# Side-chain replacements in a minibinder against ACR

The target is ACR from Euryarchaeota.

Target sequence: MSSHDLSKMFDKLTYQRNFFELSRGLMFRKDITGSNEAYIFVLNRERKAAITMLFVFFSIDVIWLDSKFEVIDSKENVKSFSFHTGHKGKAKYFIEMPLGAIKKHKIKIGDKIIFPV

Starting binder sequence: NDNLEYLQGLIEKTFFQILMLKENAHKIKSLKTIKKIRFDKKDMKKSFLKTAKEYEKETGDKKKTKKLIKEYNKLNKELLKLVDEVEEKIKAQ

A model of the two together, with the target as the first chain:
């Protein structure tokens, strides 16, 4: 099990907490690869959520975390304008990252993710 | 109920997609993008209807299931109407 500090990996962390933020996500935003930016989605409780990339004009990497900040699932190369219906387990957080971030930082299932809450 | 939350989540997401498209329609300039939108919405609808069937089977609540499907279809139709309008504008250029 490895530990990964998002603040050391990315130049900017953007939090999505309220209904508007969570619903918009990355829709009609600039490619986060250029800004080396990660988006942290904070759910009100552990649950399942589909990922829709509708109106997202670039591909990303995604990891899902439980309430203990452990990676329970990951998906590389979530394509622009795609729809994804599932992940393993129930997530309290998911992190949308620049394409290639999972491989670059060697993020694996069971790893711990550190970030300001 | 996990299935109910999933269905409500897709309804909410579709509502928000309508708002975002209304505000950002001018940023969609390619017929290729229009095709991608329709493909994504087709996949989402398939997932919605599959989960609605599972919800009905799990709960026995045909009335609630029918109401959820009606709400989703109304919003999805509104979104696709907006997509049609954007497509026509692109073709007119």
């Amino acid at each position: 099990m490895s530990s990964h500090d998002l603040s050391k990996m990315f130049d900017k962390l953007t939090y999505q907490r309220n209904f508007f933020e969570l619903s918009r996500g990355l829709m009609f935003r600039k490619d986060i690869t250029g800004s080396n930016e990660a988006y942290i989605f904070v759910l009100n409780r552990e649950r399942k959520a589909a990922i829709t990339m509708l109106f997202v004009f670039f591909s990303i990497d995604v990891i899902w975390l439980d309430s203990k900040f452990e990676v329970i699932d990951s998906k590389e190369n979530v394509k622009s304008f795609s729809f994804h219906t599932g992940h393993k387990g129930k997530a309290k957080y998911f992190i949308e990252m620049p394409l290639g971030a999972i491989k670059k930082h060697k993020i694996k299932i069971g790893d711990k993710i550190i970030f300001p809450v | 109920n996990d299935n109910l939350e999933y269905l409500q989540g897709l309804i909410e997401k579709t509502f928000f997609q309508i708002l975002m498209l209304k505000e950002n329609a001018h940023k969609i300039k390619s017929l290729k993008t229009i095709k991608k939108i329709r493909f994504d919405k087709k996949d989402m609808k398939k997932s919605f209807l599959k989960t609605a069937k599972e919800y009905e089977k799990e709960t026995g609540d045909k009335k609630k299931t029918k109401k959820l499907i009606k709400e989703y279809n109304k919003l999805n139709k509104e979104l696709l109407k907006l997509v049609d309008e954007v497509e026509e504008k692109i073709k007119a250029q």

All structures and binding effects described here are computed predictions rather than measurements.

## Step 1: N24I

N24I, in the binder's first helix, is predicted to weaken binding severely. The asparagine rests against target F28, whereas the isoleucine variant cannot be placed reliably on the target. A hydrophobic side chain looks reasonable beside a phenylalanine, and there are no new contacts to explain the loss. The starting design remains the parent, the best design so far on which each step builds.

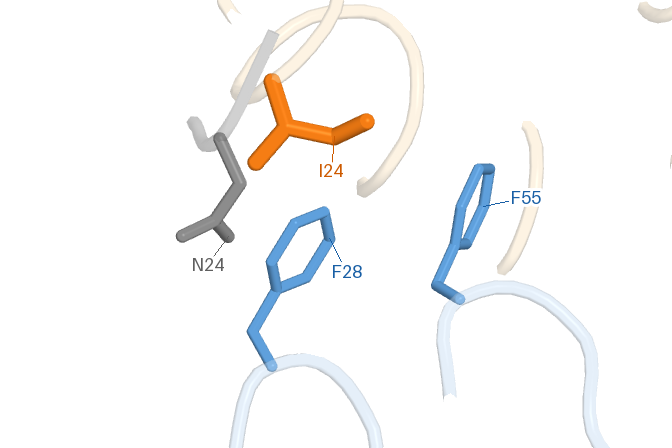
N24I near target F28 and F55, with the old side chain gray, the new one orange and target residues blue. These views use one predicted model apiece and draw its polar contacts as dashes; the text goes by what most predictions agree on, which may be fewer bonds.

## Step 2: T33M

In helix 2, T33M is predicted to be harmful. Threonine touches target F81, while methionine reaches F57 instead. Binder I28, F39 and D40 gain contacts with target F81, F83 and T52, respectively, but binder L10, M44 and S47 all lose F83. This rearrangement around F83 may cost more than the gains repay, and T33 stays.

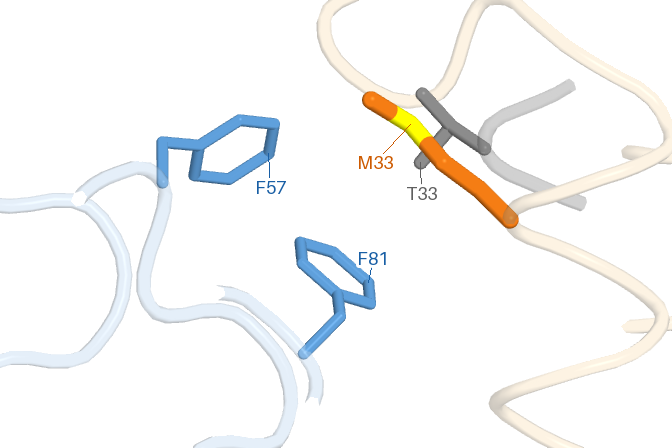
T33M beside target F57 and F81.

## Step 3: F16N and I28F

With F16N in helix 1 and I28F in the following loop, the modelled interface deteriorates sharply. Binder N16 still meets target F20 and S23. The new loop phenylalanine keeps target F28 and F55 and adds F57, while binder K27 loses target F28. A polar amide may be a poor partner for the target's F20 ring, but either replacement could be responsible. Neither is kept.

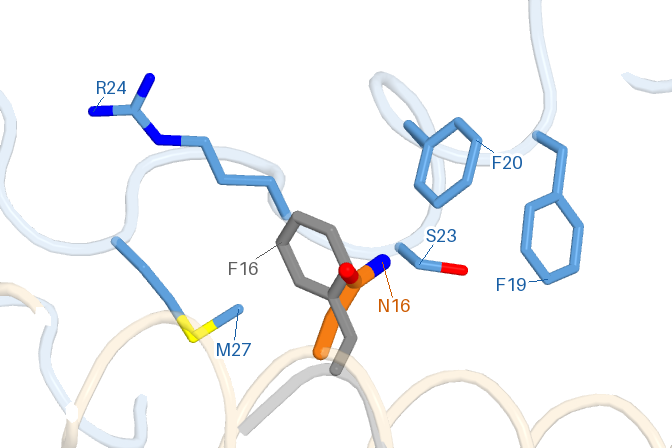
F16N among target F19, F20, S23, R24 and M27.

## Step 4: K36R

K36R, in helix 2, is predicted to leave binding about the same. Arginine preserves the lysine's contact with target F81 and adds hydrogen bonding to S80, including its backbone. Such bonds may do little more than replace bonds to water. The parent keeps K36.

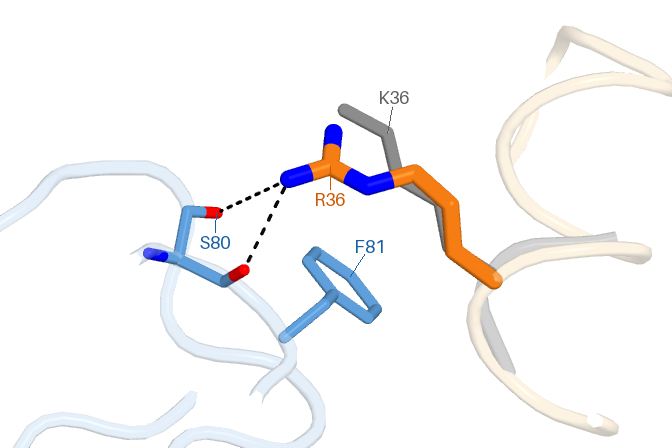
K36R next to target S80 and F81.

## Step 5: D40Y

The helix 2 replacement D40Y is predicted to strengthen binding. Aspartate touches only target L54, whereas tyrosine lies against T52, L54, S82 and F83. The gain comes even though binder Y6 loses target A50 and binder Q17 loses target M27 and F55. Burying a carboxylate is costly, so this largely nonpolar target loop probably prefers an uncharged neighbor. The Y40 variant becomes the parent.

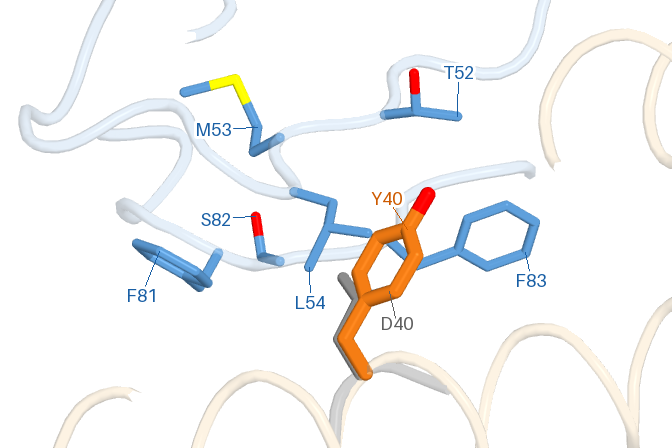
D40Y with target T52, L54, S82, F83 and their neighbors.

## Step 6: I28L and Y40Q

Pairing I28L in the loop with Y40Q in helix 2 is predicted to be harmless, though no help. Leucine keeps target F28 and trades F55 for F57. Glutamine holds target L54, S82 and F83 and trades T52 for F81, while binder D43 picks up target F83. Position 40 may not need a ring, although the replacements could be offsetting each other. The parent is unchanged.

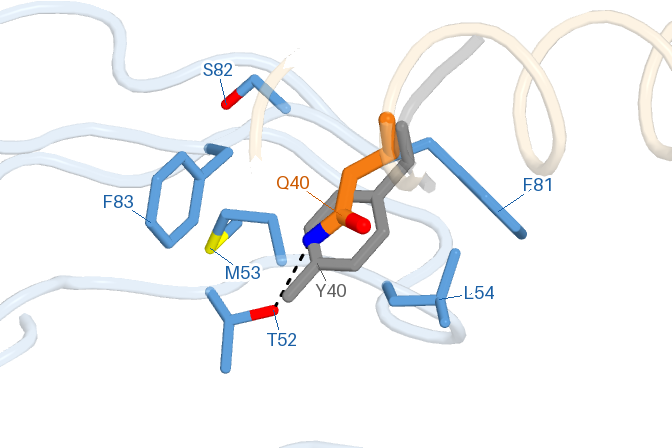
Y40Q facing target T52, L54 and F81 through F83.

## Step 7: M20V and T33F

Together, M20V in helix 1 and T33F in helix 2 are predicted to diminish binding. Methionine spans target R24, M27 and F28, and the shorter valine no longer reaches R24. Binder F33 keeps target F81 and adds F57, and binder D43 gains target F83. Lost reach at position 20 or added hydrophobic bulk at 33 could account for the result. Both are dropped.

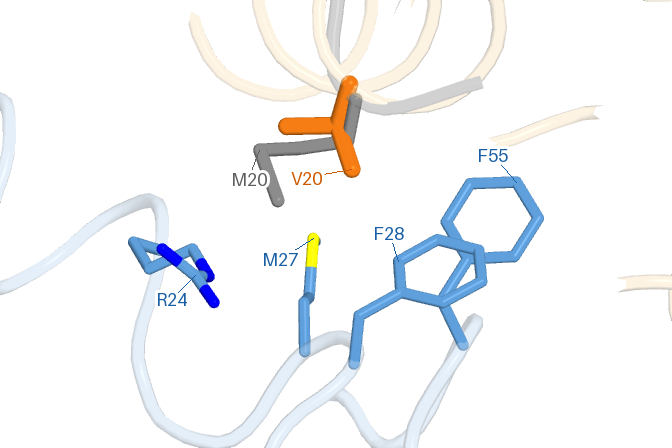
M20V near target R24, M27, F28 and F55.

## Step 8: E12F

Predicted binding hardly changes with E12F in helix 1. Glutamate already leans on target F19, and phenylalanine touches both F19 and S23. Setting one aromatic ring beside another brings no evident benefit in this parent, so E12 is retained.

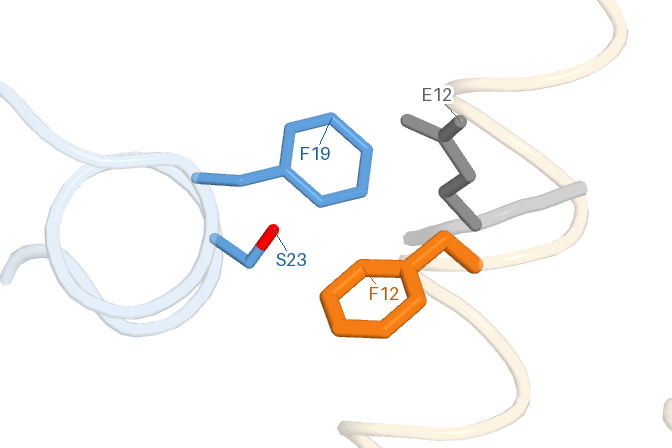
E12F alongside target F19 and S23.

## Step 9: F16M

F16M, in helix 1, is predicted to boost binding. In the parent, phenylalanine contacts F19, F20 and S23 on a target helix. Methionine gives up F19 and reaches R24, and binder Q17 regains target M27. A slimmer side chain that is still hydrophobic may settle more easily against this helix. M16 joins Y40 in the new parent.

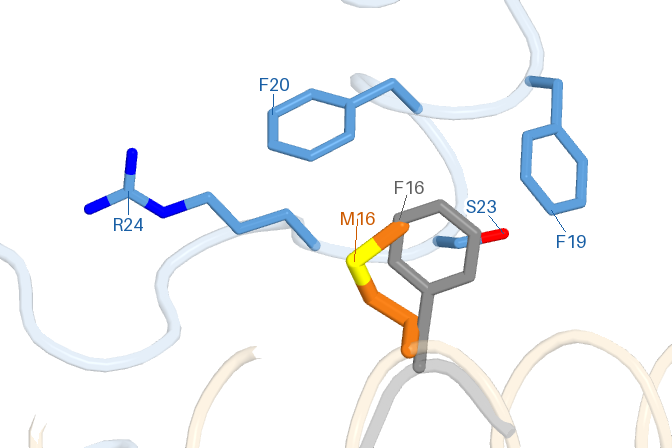
F16M against target F19, F20, S23 and R24.

## Step 10: Y6H and S47L

Combining Y6H in helix 1 with S47L in helix 2 is predicted to be very harmful. Binder Y6 only grazes target A50, F83 and T85, while binder S47 sits against F83. The variant has no dependable bound arrangement. Leucine might crowd the target ring where serine fits, but its effect cannot be separated from the histidine's. The parent stands.

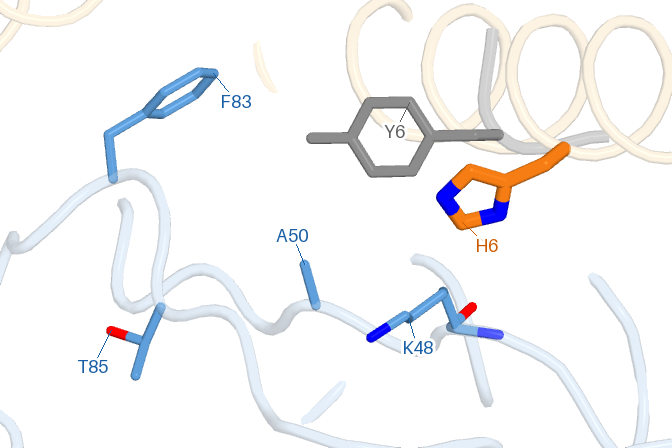
Y6H near target K48, A50, F83 and T85.

## Step 11: M16N and K41F

M16N in helix 1 and K41F in helix 2 are jointly predicted to weaken binding greatly. Asparagine keeps target S23 but loses F20 and R24. Binder F41 settles on target L54, which the lysine only brushed. The salt bridge from binder D2 to target K90 disappears, and binder Q17 and I28 lose target M27 and F55, respectively.

Both N16 variants fare badly, suggesting a need for nonpolar character here, although each carries a second replacement. Neither change goes forward.

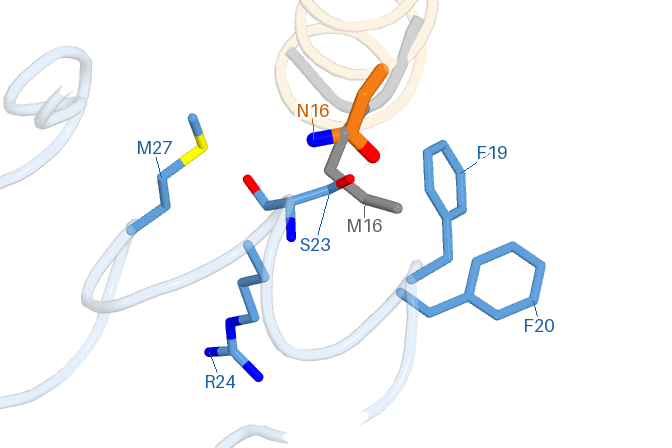
M16N among target F19, F20, S23, R24 and M27.

## Step 12: Y40H

The modelled interface holds about level with Y40H in helix 2. Tyrosine lies against target L54, S82 and F83. Histidine touches T52, L54 and F83 and hydrogen-bonds to the backbone of F81 and S82. These polar contacts may compensate for the smaller ring, but they give no advantage, and Y40 stays.

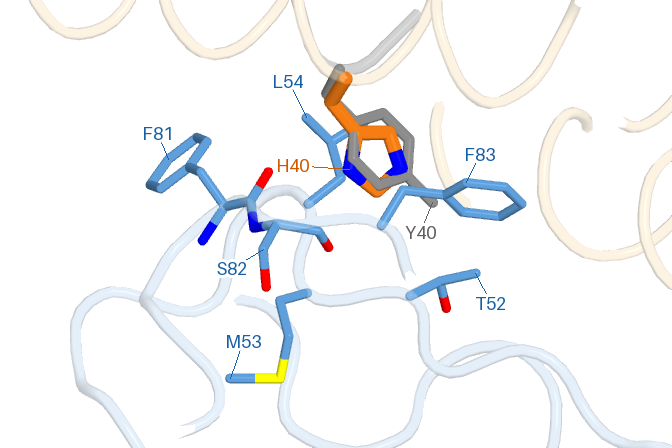
Y40H beside target T52, L54, F81, S82 and F83.

## Step 13: M44L and S47L

The helix 2 pair M44L and S47L is predicted to diminish binding drastically. Both original side chains touch target F83, and with the leucines no convincing complex emerges. S47L is shared with step 10, which makes crowding at position 47 a reasonable suspicion, though it is not tested alone. The parent keeps M44 and S47.

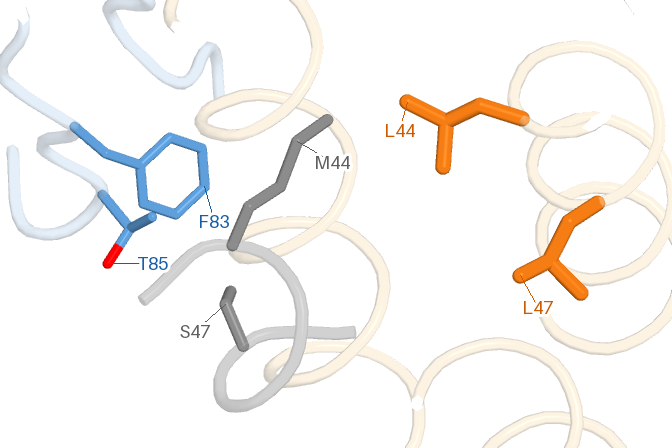
M44L and S47L near target F83 and T85, with the variant overlaid on the parent's pose.

## Step 14: Y40N

Y40N, in helix 2, is predicted to be harmless, with no gain over the parent. Of the tyrosine's packing partners, target L54, S82 and F83, asparagine retains only L54, but it hydrogen-bonds to the backbone of F81 and S82.

Asparagine is about the size of the original aspartate, yet it does about as well as tyrosine. This suggests that the gain in step 5 owes more to removing the charge than to adding bulk. Y40 remains in place.

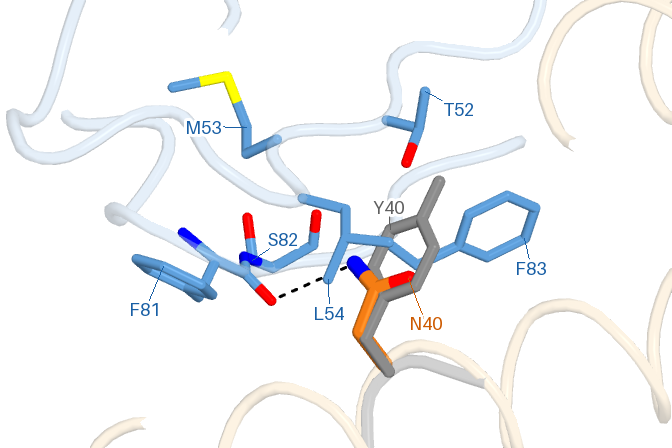
Y40N with target T52, L54, F81, S82 and F83.

## Step 15: E12K and T33K

E12K in helix 1 plus T33K in helix 2 is predicted to have little effect on binding. Position 12 touches target F19 with either charge. Binder K33 keeps target F81 and adds F57, which binder I28 now also reaches. Lysine is tolerated in this pair, so length alone seems unlikely to explain the earlier losses with M33 and F33. Neither lysine is adopted.

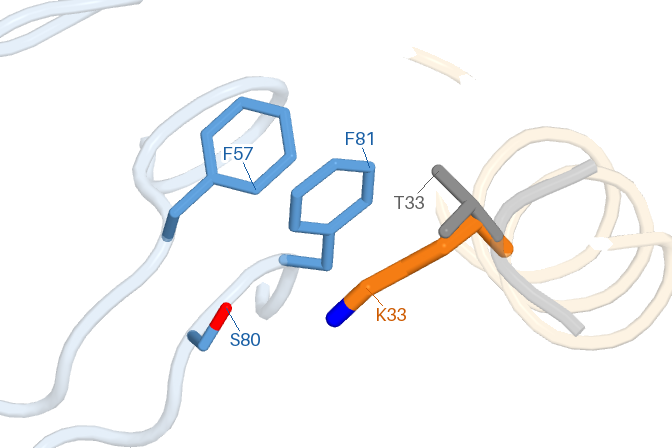
T33K near target F57, S80 and F81.

## Step 16: E12F and M16V

With E12F and M16V, a turn apart in helix 1, the modelled interface improves. Binder F12 keeps target F19 and adds S23, valine preserves the methionine's contacts with target F20, S23 and R24, and binder K13 gains target S23.

E12F alone makes no difference in step 8, where position 16 is phenylalanine. A compact valine may leave room for the new ring, or it may simply fit better itself; no variant isolates it. Both replacements enter the parent.

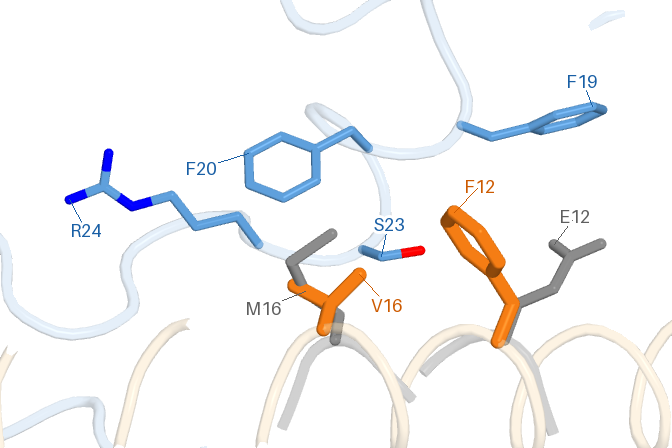
E12F and M16V facing target F19, F20, S23 and R24.

## Step 17: Y40F and I69T

Y40F in helix 2 with I69T in helix 3 is predicted to be neutral. Phenylalanine keeps target L54, S82 and F83 and exchanges F81 for T52, while position 69 has no lasting target contact in either form. Binder Y6 loses target T85, and binder Q17 loses target F55. The tyrosine hydroxyl appears dispensable, but the parent stays as it is.

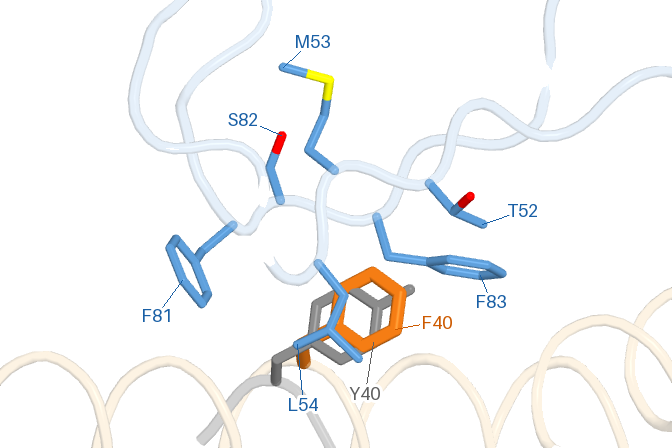
Y40F among target T52, L54, F81, S82 and F83.

## Step 18: L21P

L21P, in helix 1, is predicted to be severely harmful. Proline touches target F55, as leucine does, and binder Y40 gains packing and a hydrogen bond with target T52. Near the start of helix 1, however, D2 loses its salt bridge to target K90 and Y6 loses target A50 and T85. Proline cannot donate a backbone hydrogen bond, so a distorted helix could explain these distant losses. L21 is retained.

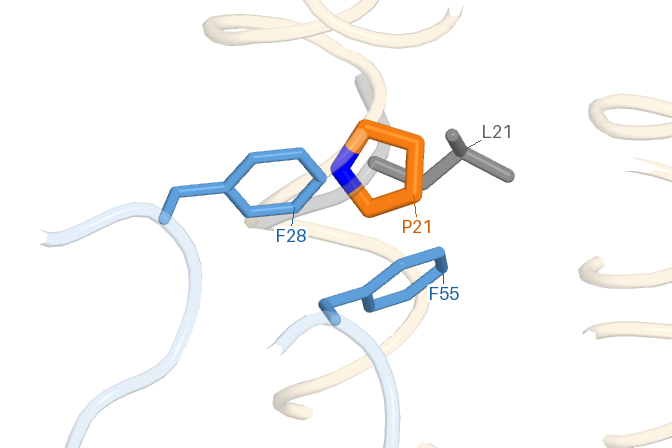
L21P beside target F28 and F55.

## The best design and what this target wants

The best design is the step 16 variant, which differs from the start by E12F, F16V and D40Y and is predicted to bind far better.

Final binder sequence: NDNLEYLQGLIFKTFVQILMLKENAHKIKSLKTIKKIRFYKKDMKKSFLKTAKEYEKETGDKKKTKKLIKEYNKLNKELLKLVDEVEEKIKAQ

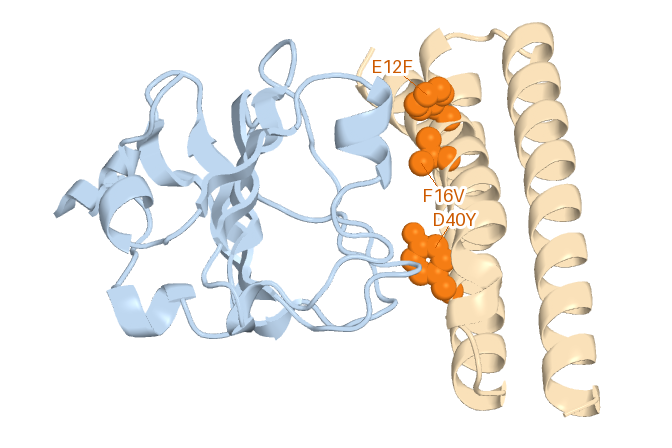
The final complex, with the target pale blue, the binder pale orange and the side chains changed by E12F, F16V and D40Y as orange spheres.

The predictions favor a binder that covers the target's phenylalanine-rich surface with two helices. On helix 1, they favor a modest hydrophobic side chain at position 16, facing target F20, S23 and R24: methionine or, better, valine paired with F12. Binder M20, L21 and N24 continue the interface across target M27, F28 and F55, with binder Q17 reaching target L54 as well. Binder K13 hydrogen-bonds to target T52, and the acidic D2 and E5 pair with target K90 and R45.

On helix 2, position 40 does best uncharged, with either a ring to lie against target L54 and F83 or a polar group to engage the nearby backbone. Binder T33, K36 and I37 cover target F81, while binder D43, M44 and the small S47 meet target F83.

The predictions argue against aspartate at binder position 40, isoleucine at 24, methionine at 33 and proline at 21. Asparagine at 16, leucine at 47 and the M20V and T33F combination also look unfavorable, though that evidence comes only from paired replacements. Extra contacts alone, as with K36R, do not reliably improve predicted binding.